The target is a scramblase from Aeromicrobium.

Target sequence: MPDQPDTTVDVQHVPAFLVRERPALRAERHEVLDPTGATLAFAERRRSWGPGATTMFHTDEARTRETFRSEVRGRPSLGARHVVVAADGRPLGSFRKQAARSLVRTTFVLEAEGLAGTAQERSGFLALERRLSSDTPTRRIAVDVIDDVTGQPLLSVARAPGERSTYAVDVPDPRVDVRLAAAFVVGLLGMIDH

Starting minibinder: MDRKVANAVAEVFEMMVEEGMSEEEALKSLLYDVELLAKYGRISDETFRRIEELLREAARRYPGDYRKIAREFRRLVLEAD

Computed backbone of the complex, before any changes:
């Protein structure tokens, strides 16, 4: 009996979701929400563990049932790679901030089996938002990740309408696992200056 | 279309060109950013379509002159209201 292609069998694609910042005294916390507001995952990265600390994602608020994690590999001071790993240890993909001399904008690299994308902050979008928005958000962020081969969008993230610290994530490419996308967005929020 | 939106679009277009983008690059990048505004609920889909239509028309009327393109876009928005 012929097997199905392994590259897509376990991909958990969610075409749209939200990430909400939930700051805590000793930890960076986030919630990953579906579009209806139901929580998909609870994220936590302890500040006391330093910049190389793992971000843990759990299915429950008490944080007893891990679903995936984002581990930092290499030296954090040199733009270390963030490897996203399922609870069973299977790698889901990775991302990193691209260090580049002379770049006008910050860029990021997102990688998984069979795909690679490059993202930049959308400075024009942010300029428009500043002129049109009357709110005072915690941060202004807009990032679009484009497939390096096809030129098609892999995912996009920007602040949710009317929200100070909730971010809308659109994932048009079905090859992008929601766990990888969520870890990327949570990591991105930690890598963008306030 | 709200005049505030039209002014923002025109100003960002000029900024992109003044910072070194070609008119073609700026038009493409700006319209993508305006489409994202609609996607993320900052403007309506109808507003995006009107911006695209009128900005492309302005660019057809004054190729090579980004200041005239921005001025014409603003004028077309007022005329359409």
């Amino acid at each position: 009996m012929p097997d199905q292609p392994d590259t897509t069998v376990d991909v958990q694609h969610v075409p749209a979701f939200l990430v909400r910042e939930r700051p805590a005294l000793r930890a960076e916390r986030h919630e990953v929400l579906d579009p209806t507001g139901a929580t998909l995952a609870f994220a936590e990265r302890r500040r006391s563990w330093g910049p190389g600390a793992t971000t843990m994602f759990h299915t429950d608020e008490a944080r007893t049932r891990e679903t995936f994690r984002s581990e930092v590999r290499g030296r954090p001071s040199l733009g270390a790679r963030h490897v996203v790993v399922a609870a069973d240890g299977r790698p889901l993909g990775s991302f990193r901030k691209q260090a580049a001399r002379s770049l006008v904008r910050t860029t990021f690299v997102l990688e998984a089996e069979g795909l690679a994308g490059t993202a930049q902050e959308r400075s024009g979008f942010l300029a428009l938002e500043r002129r049109l928005s009357s709110d005072t958000p915690t941060r202004r962020i807009a990032v679009d990740v484009i497939d390096d081969v096809t030129g098609q969008p892999l995912l996009s993230v920007a602040r949710a309408p009317g929200e100070r610290s909730t971010y809308a994530v659109d994932v048009p490419d079905p090859r992008v696992d929601v766990r990888l996308a969520a870890a990327f967005v949570v990591g991105l929020l930690g890598m963008i200056d306030h | 279309m709200d005049r505030k939106v039209a002014n923002a679009v025109a100003e960002v277009f000029e900024m992109m060109v003044e910072e070194g983008m070609s008119e073609e690059e700026a038009l493409k990048s700006l319209l993508y950013d305006v489409e994202l505004l609609a996607k993320y609920g900052r403007i309506s889909d109808e507003t995006f379509r009107r911006i695209e239509e009128l900005l492309r028309e302005a660019a057809r009327r004054y190729p090579g002159d980004y200041r005239k393109i921005a001025r014409e876009f603003r004028r077309l928005v007022l005329e359409a209201d």

Every structure and binding change here comes from a computational model, and none is measured.

The first candidate changes the binder's L to N at position 36 and L to F at position 37. Both leucines sit in helix 2 against target F125, and L37 also touches target L128. Do these substitutions impair binding?

Prediction: Yes, severely. The model finds no reliable pose. A polar amide and a bulky ring may fit this greasy patch less well than the leucines, so the starting design remains the running best.

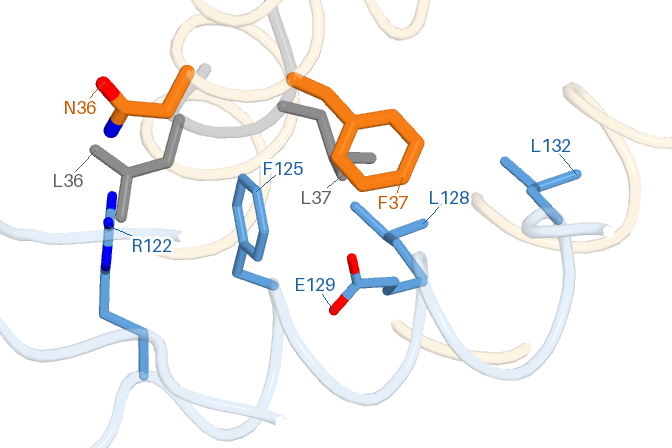
L to N at position 36 and L to F at position 37, with old side chains gray, new ones orange, and target residues, including F125 and L128, blue. Each close-up shows one of several predicted models, with close polar atoms joined by dashes; the text follows the consensus of the predictions, so the two can differ.

Next come A to F at position 8 and Y to K at position 40. Binder A8, in helix 1, rests against target R131 and L132, while Y40, in helix 2, meets target F125, A158 and A168. Can this candidate out-bind the running best?

Prediction: No, it falls far short, with no convincing placement. Phenylalanine may crowd the alanine's spot, and lysine would bring a charge among nonpolar neighbors.

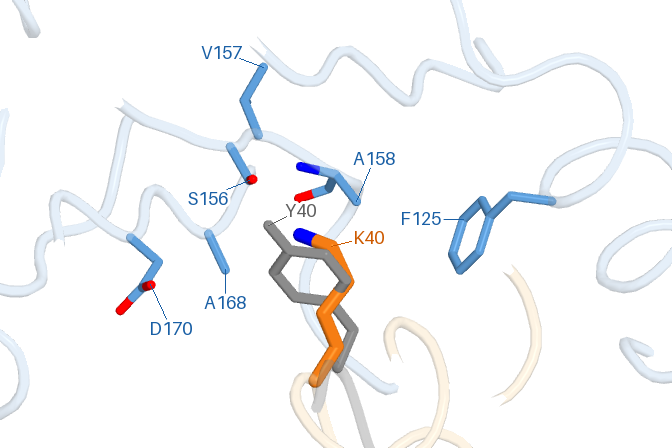
Y to K at position 40, overlaid on the earlier pose near target F125, A158 and A168.

Binder D33, in helix 2, forms a salt bridge with target R122, touches G124 and F125, and hydrogen-bonds to the F125 backbone. Binder L37 lies against target F125 and L128. True or false: D to I at position 33 with L to R at position 37 would boost affinity?

Prediction: False; affinity drops sharply, and the pose is uncertain. Isoleucine cannot make aspartate's polar bonds, and arginine's charge may suit the hydrophobic patch poorly.

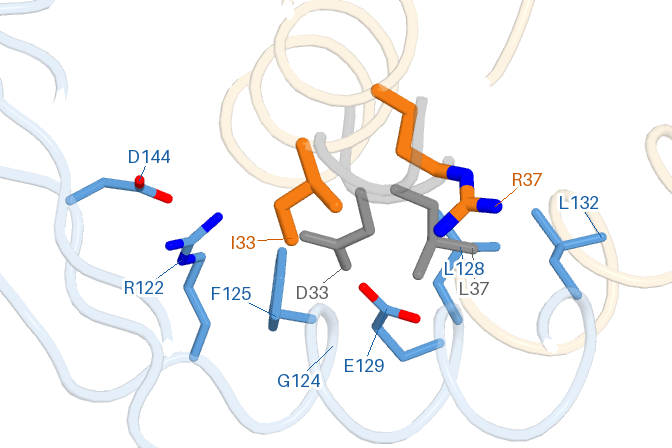
D to I at position 33 and L to R at position 37, near target R122, F125 and L128.

Another candidate makes A to L at position 8 and Y to M at position 40. The alanine touches target R131 and L132, and the tyrosine target F125, A158 and A168. Does this strengthen the binder's hold?

Prediction: No, binding gets much weaker, and no dependable complex emerges. Both newcomers are hydrophobic, which suggests that shape matters at one or both sites.

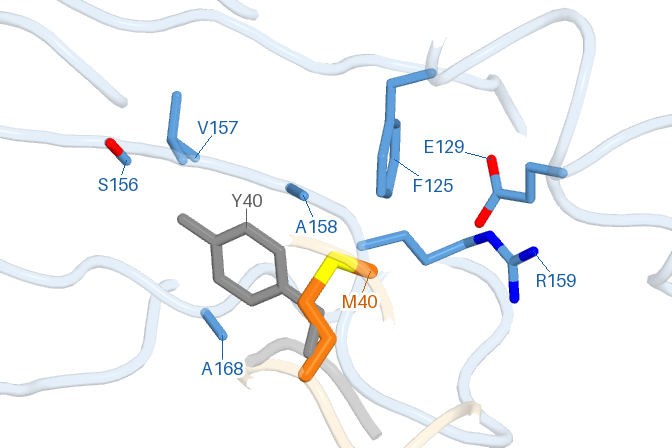
Y to M at position 40, overlaid on the earlier pose near target F125 and A158.

In helix 2, binder K39 forms a salt bridge with target D170, and Y40 leans on target F125, A158 and A168. With K to N at position 39 and Y to V at position 40, is binding better, worse or the same?

Prediction: Much worse. The model cannot place the binder reliably, plausibly because a charge pair and a broad ring disappear together.

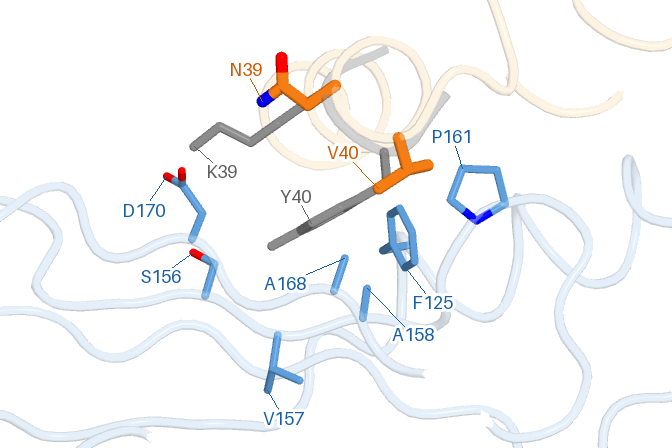
K to N at position 39 and Y to V at position 40, overlaid on the earlier pose near target F125 and D170.

Now take A to E at position 8, next to target R131 and L132, and D to Y at position 33, where aspartate bonds to target R122 and the F125 backbone. Does this pair impair binding?

Prediction: Yes, heavily, leaving no trustworthy pose. Glutamate could in principle pair with target R131, but it may not fit, and tyrosine gives up aspartate's charge.

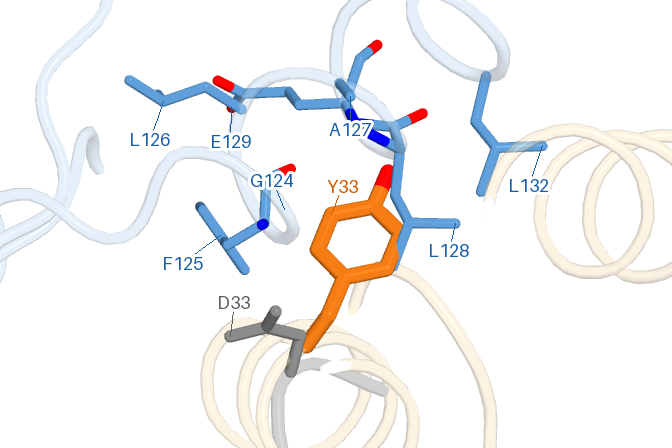
D to Y at position 33, overlaid on the earlier pose near target G124, F125 and L128.

Binder Y32, in helix 2, rests on target R122. Binder R42, in a loop, forms a salt bridge with target E129 and hydrogen-bonds to the backbone of target R159, close to that residue's positive charge. Can Y to R at position 32 with R to Y at position 42 out-bind the running best?

Prediction: Yes, by a wide margin, and both substitutions carry forward. Binder R32 forms a salt bridge with target D144, hydrogen-bonds to S156, and touches P153 and R122, despite the latter's like charge. Binder Y42 keeps the backbone bond, lies against target F125, E129 and P161, and hydrogen-bonds to E129. Binder S29 also gains hydrogen bonds to target R122. The added contacts and relief of repulsion near target R159 probably help, though neither substitution can be credited alone.

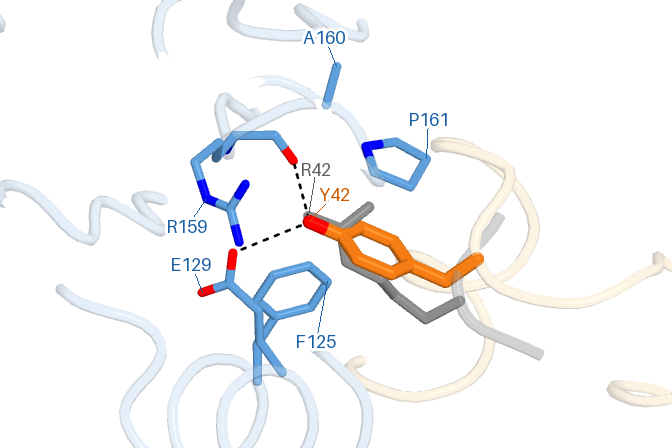
R to Y at position 42, near target F125, E129, R159 and P161.

The next candidate has A to R at position 8, beside target R131 and L132, and Y to V at position 42, where the ring meets target F125, E129 and P161. True or false: these would raise affinity?

Prediction: False; affinity falls steeply, with no clear docking position. Arginine may repel target R131, while valine lacks tyrosine's reach and hydroxyl.

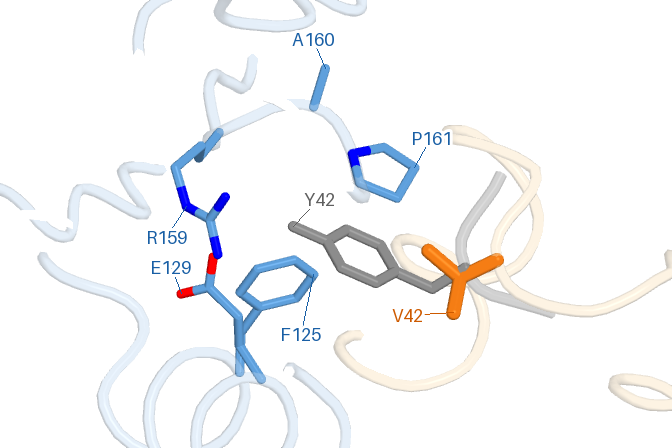
Y to V at position 42, overlaid on the earlier pose near target F125, E129 and P161.

Binder R32 and D33 form salt bridges with target D144 and R122, respectively. Does R to K at position 32 with D to L at position 33 tighten the binder's grip?

Prediction: No, binding is far weaker and the pose unresolved. Lysine keeps the charge but loses arginine's flat, hydrogen-bonding head, and leucine cannot form a salt bridge. Either could be responsible.

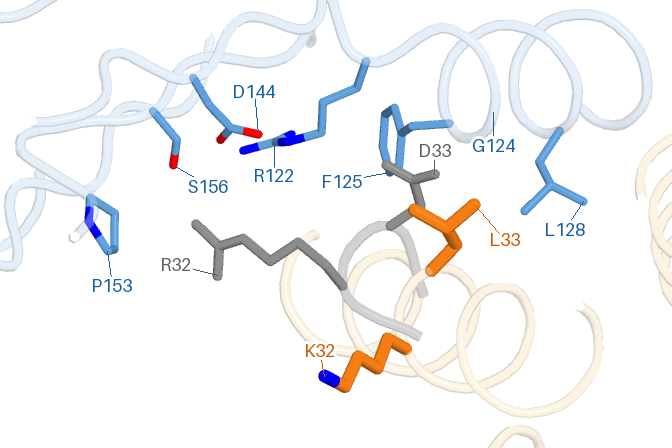
R to K at position 32 and D to L at position 33, near target R122, F125 and D144.

Binder V9, in helix 1, only grazes target L128, while L37 now contacts target F125, L128 and L132. With V to L at position 9 and L to Q at position 37, is binding better, worse or the same?

Prediction: Better, and this becomes the running best. Binder L9 still only brushes target L128. Binder Q37 stays against target F125 and L128 and adds a hydrogen bond to the F125 backbone, so its amide may suit a polar foothold in this greasy patch. Elsewhere, binder V12 reaches target G124 and binder M15 reaches target A127. Binder Y40 gains a hydrogen bond to target S156 as R32 loses its own, and binder Y42 loses its bond to target E129. Either substitution could contribute to these shifts.

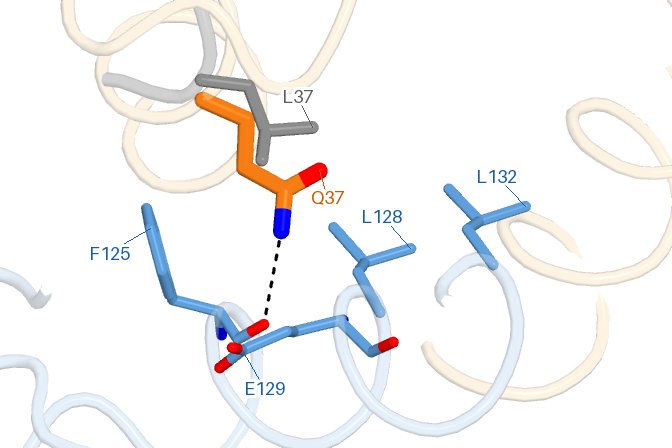
L to Q at position 37, near target F125, L128 and L132.

Binder K39 still pairs with target D170, and Y40 now spreads across target F125, S156, V157, A158, A168 and D170, hydrogen-bonding to S156. Does K to N at position 39 with Y to L at position 40 leave less affinity than the running best?

Prediction: Yes, much less, and no credible pose remains. Leucine is hydrophobic, but the lost hydroxyl, ring and neighboring salt bridge probably outweigh that.

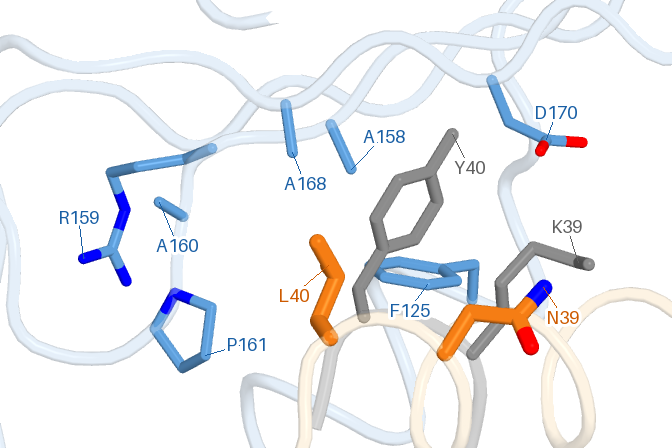
K to N at position 39 and Y to L at position 40, overlaid on the earlier pose near target A158 and D170.

In helix 1, binder K4 and A8 both touch target L132, and A8 also meets target R131. Can K to W at position 4 with A to W at position 8 beat the running best?

Prediction: No, it falls far behind. The model settles on no reliable arrangement, perhaps because such large rings hold the helix away from the target.

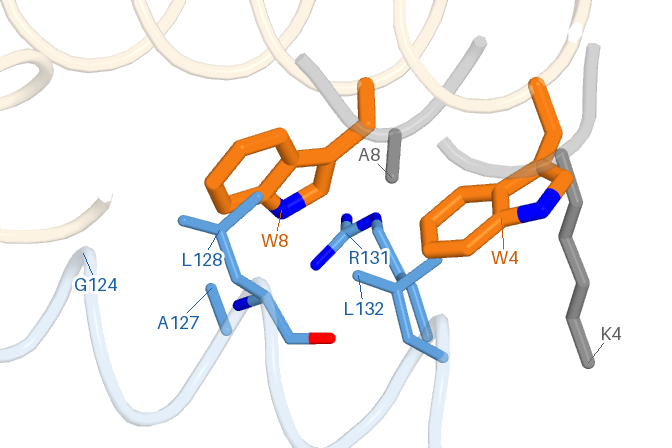
K to W at position 4 and A to W at position 8, overlaid on the earlier pose near target R131 and L132.

Next are A to S at position 8, against target R131 and L132, and Q to D at position 37, where glutamine bonds to the backbone of target F125. Do they impair binding?

Prediction: Yes, greatly, and the placement is doubtful. Serine adds polarity with little bulk. Aspartate is shorter than glutamine, charged and unable to donate a hydrogen bond, so it may fit poorly there.

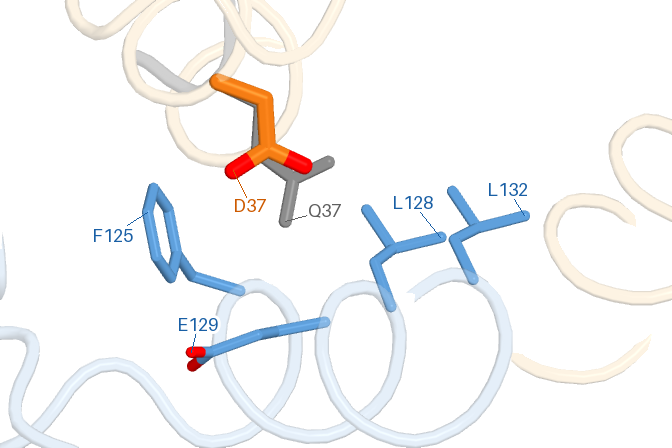
Q to D at position 37, overlaid on the earlier pose near target F125, L128 and E129.

R to Y at position 32 and Q to L at position 37 restore the starting residues. The arginine pairs with target D144, and the glutamine bonds to the backbone of target F125. True or false: reverting would boost affinity?

Prediction: False; affinity goes down a long way. Binder Y32 touches only target R122, and L37 meets target F125 and L128 without the hydrogen bond. Binder V5, S29 and Y40 also lose contacts, although Y42 regains its bond to target E129. Packing alone seems a poor replacement for the polar links.

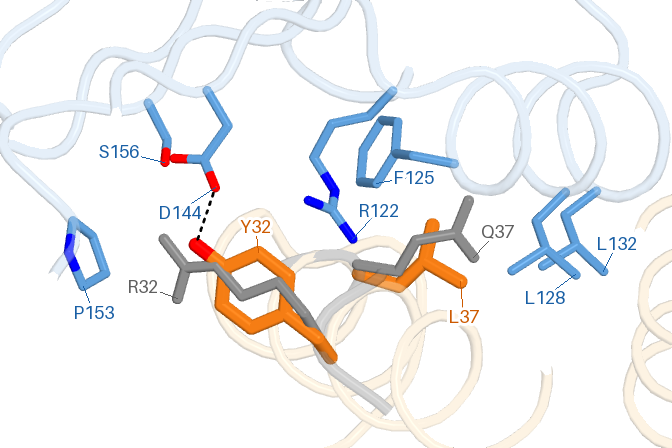
R to Y at position 32 and Q to L at position 37, near target R122, F125 and D144.

Binder M15, in helix 1, touches target A127, and Y42 bonds to the backbone of target R159. Does M to F at position 15 with Y to F at position 42 strengthen the hold?

Prediction: No, it weakens greatly. Binder F15 merely skims target S123. Binder F42 lies against target F125, E129, R159 and P161 but makes no backbone bond, and binder Y40 loses touch with target V157. The missing hydroxyl and the lost methionine contact are both plausible causes.

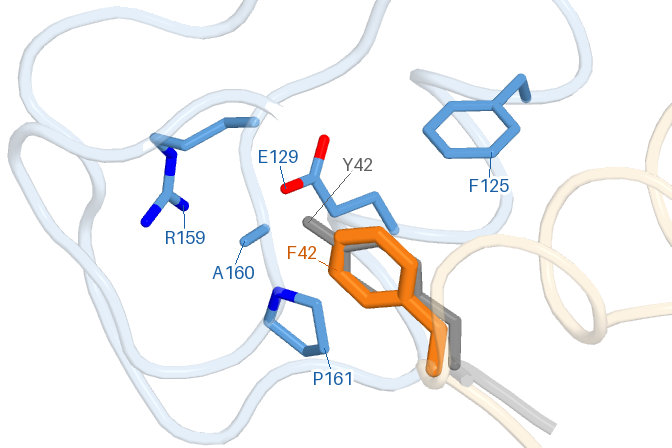
Y to F at position 42, near target F125, E129, R159 and P161.

Binder R32 and K39 pair with target D144 and D170, respectively. Does a candidate with R to Y at position 32 and K to H at position 39 retain less affinity than the running best?

Prediction: Yes, far less, with no well-defined pose. Tyrosine is neutral and histidine mostly so, which likely leaves both target aspartates without charged partners.

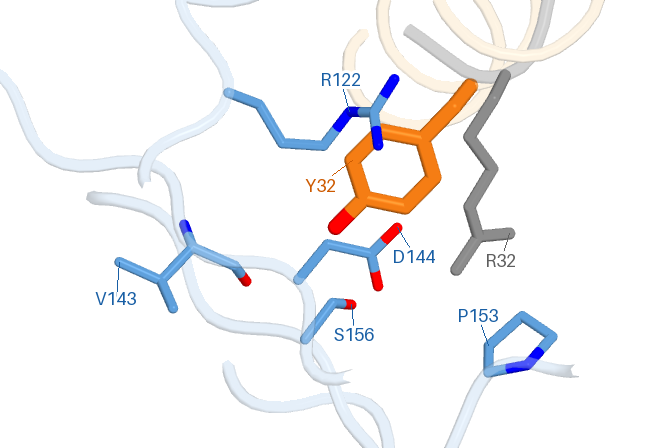
R to Y at position 32, overlaid on the earlier pose near target R122, D144 and P153.

In helix 2, binder S29 hydrogen-bonds to target R122, and Y40 lies among target F125, S156 and A158. With S to W at position 29 and Y to R at position 40, is binding better, worse or the same?

Prediction: Far worse, and the model cannot dock it convincingly. Tryptophan may crowd serine's place, while arginine would bring charge to a largely nonpolar surface.

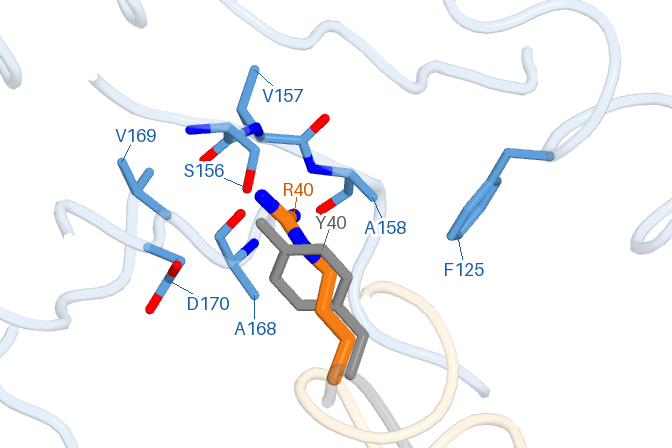
Y to R at position 40, overlaid on the earlier pose near target F125, S156 and D170.

Binder L9 lightly touches target L128, while D33 bonds to target R122 and the F125 backbone. Does L to F at position 9 with D to Y at position 33 impair binding?

Prediction: Yes, severely. Binder F9 still hardly reaches target L128, and Y33 lies against target F125, L128 and E129 without aspartate's polar bonds. Binder M16 and L30 gain packing contacts, but S29 and R32 both let go of target R122. Losing the network around that arginine probably outweighs the new packing.

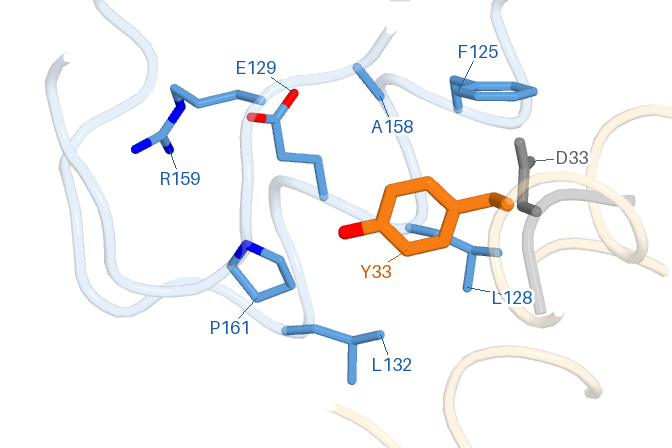
D to Y at position 33, with the old binder overlaid on the new pose near target F125, L128 and E129.

The best design overall is the tenth candidate, predicted to bind far better than the start, with a confidently modelled interface. It carries V to L at position 9, Y to R at position 32, L to Q at position 37 and R to Y at position 42.

Final sequence: MDRKVANALAEVFEMMVEEGMSEEEALKSLLRDVELQAKYGYISDETFRRIEELLREAARRYPGDYRKIAREFRRLVLEAD

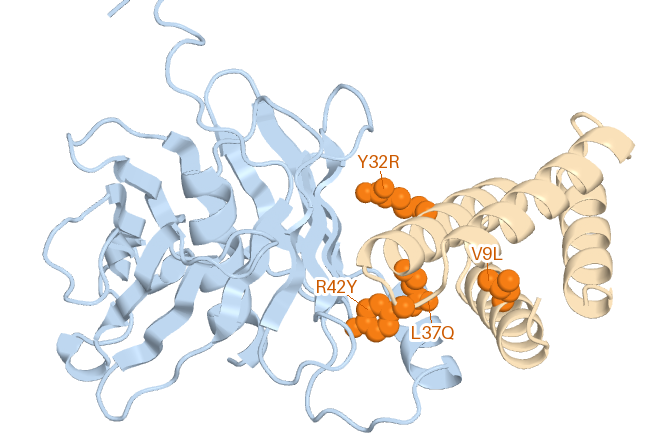
The final complex, with the target pale blue, the binder pale orange, and side chains that differ from the start as orange spheres.

Because the substitutions come in pairs, lessons about single positions are inferences. The predictions favor a binder that surrounds target F125 with side chains that both pack and hydrogen-bond: aspartate at position 33, glutamine at 37, and tyrosines at 40 and 42, supported by leucine at 36. Around that center they favor matched charges, with binder R32 facing target D144, D33 facing target R122, and K39 facing target D170. A small polar serine at 29 adds bonds to target R122.

On helix 1, the favored design keeps alanine at 8, hydrophobic V12 and M15 against the target's helix, and E11 paired with target R131. The predictions argue against replacing that alanine, putting a charge at 37, trading either tyrosine for a side chain without its ring or hydroxyl, and giving up salt bridges for hydrophobic bulk.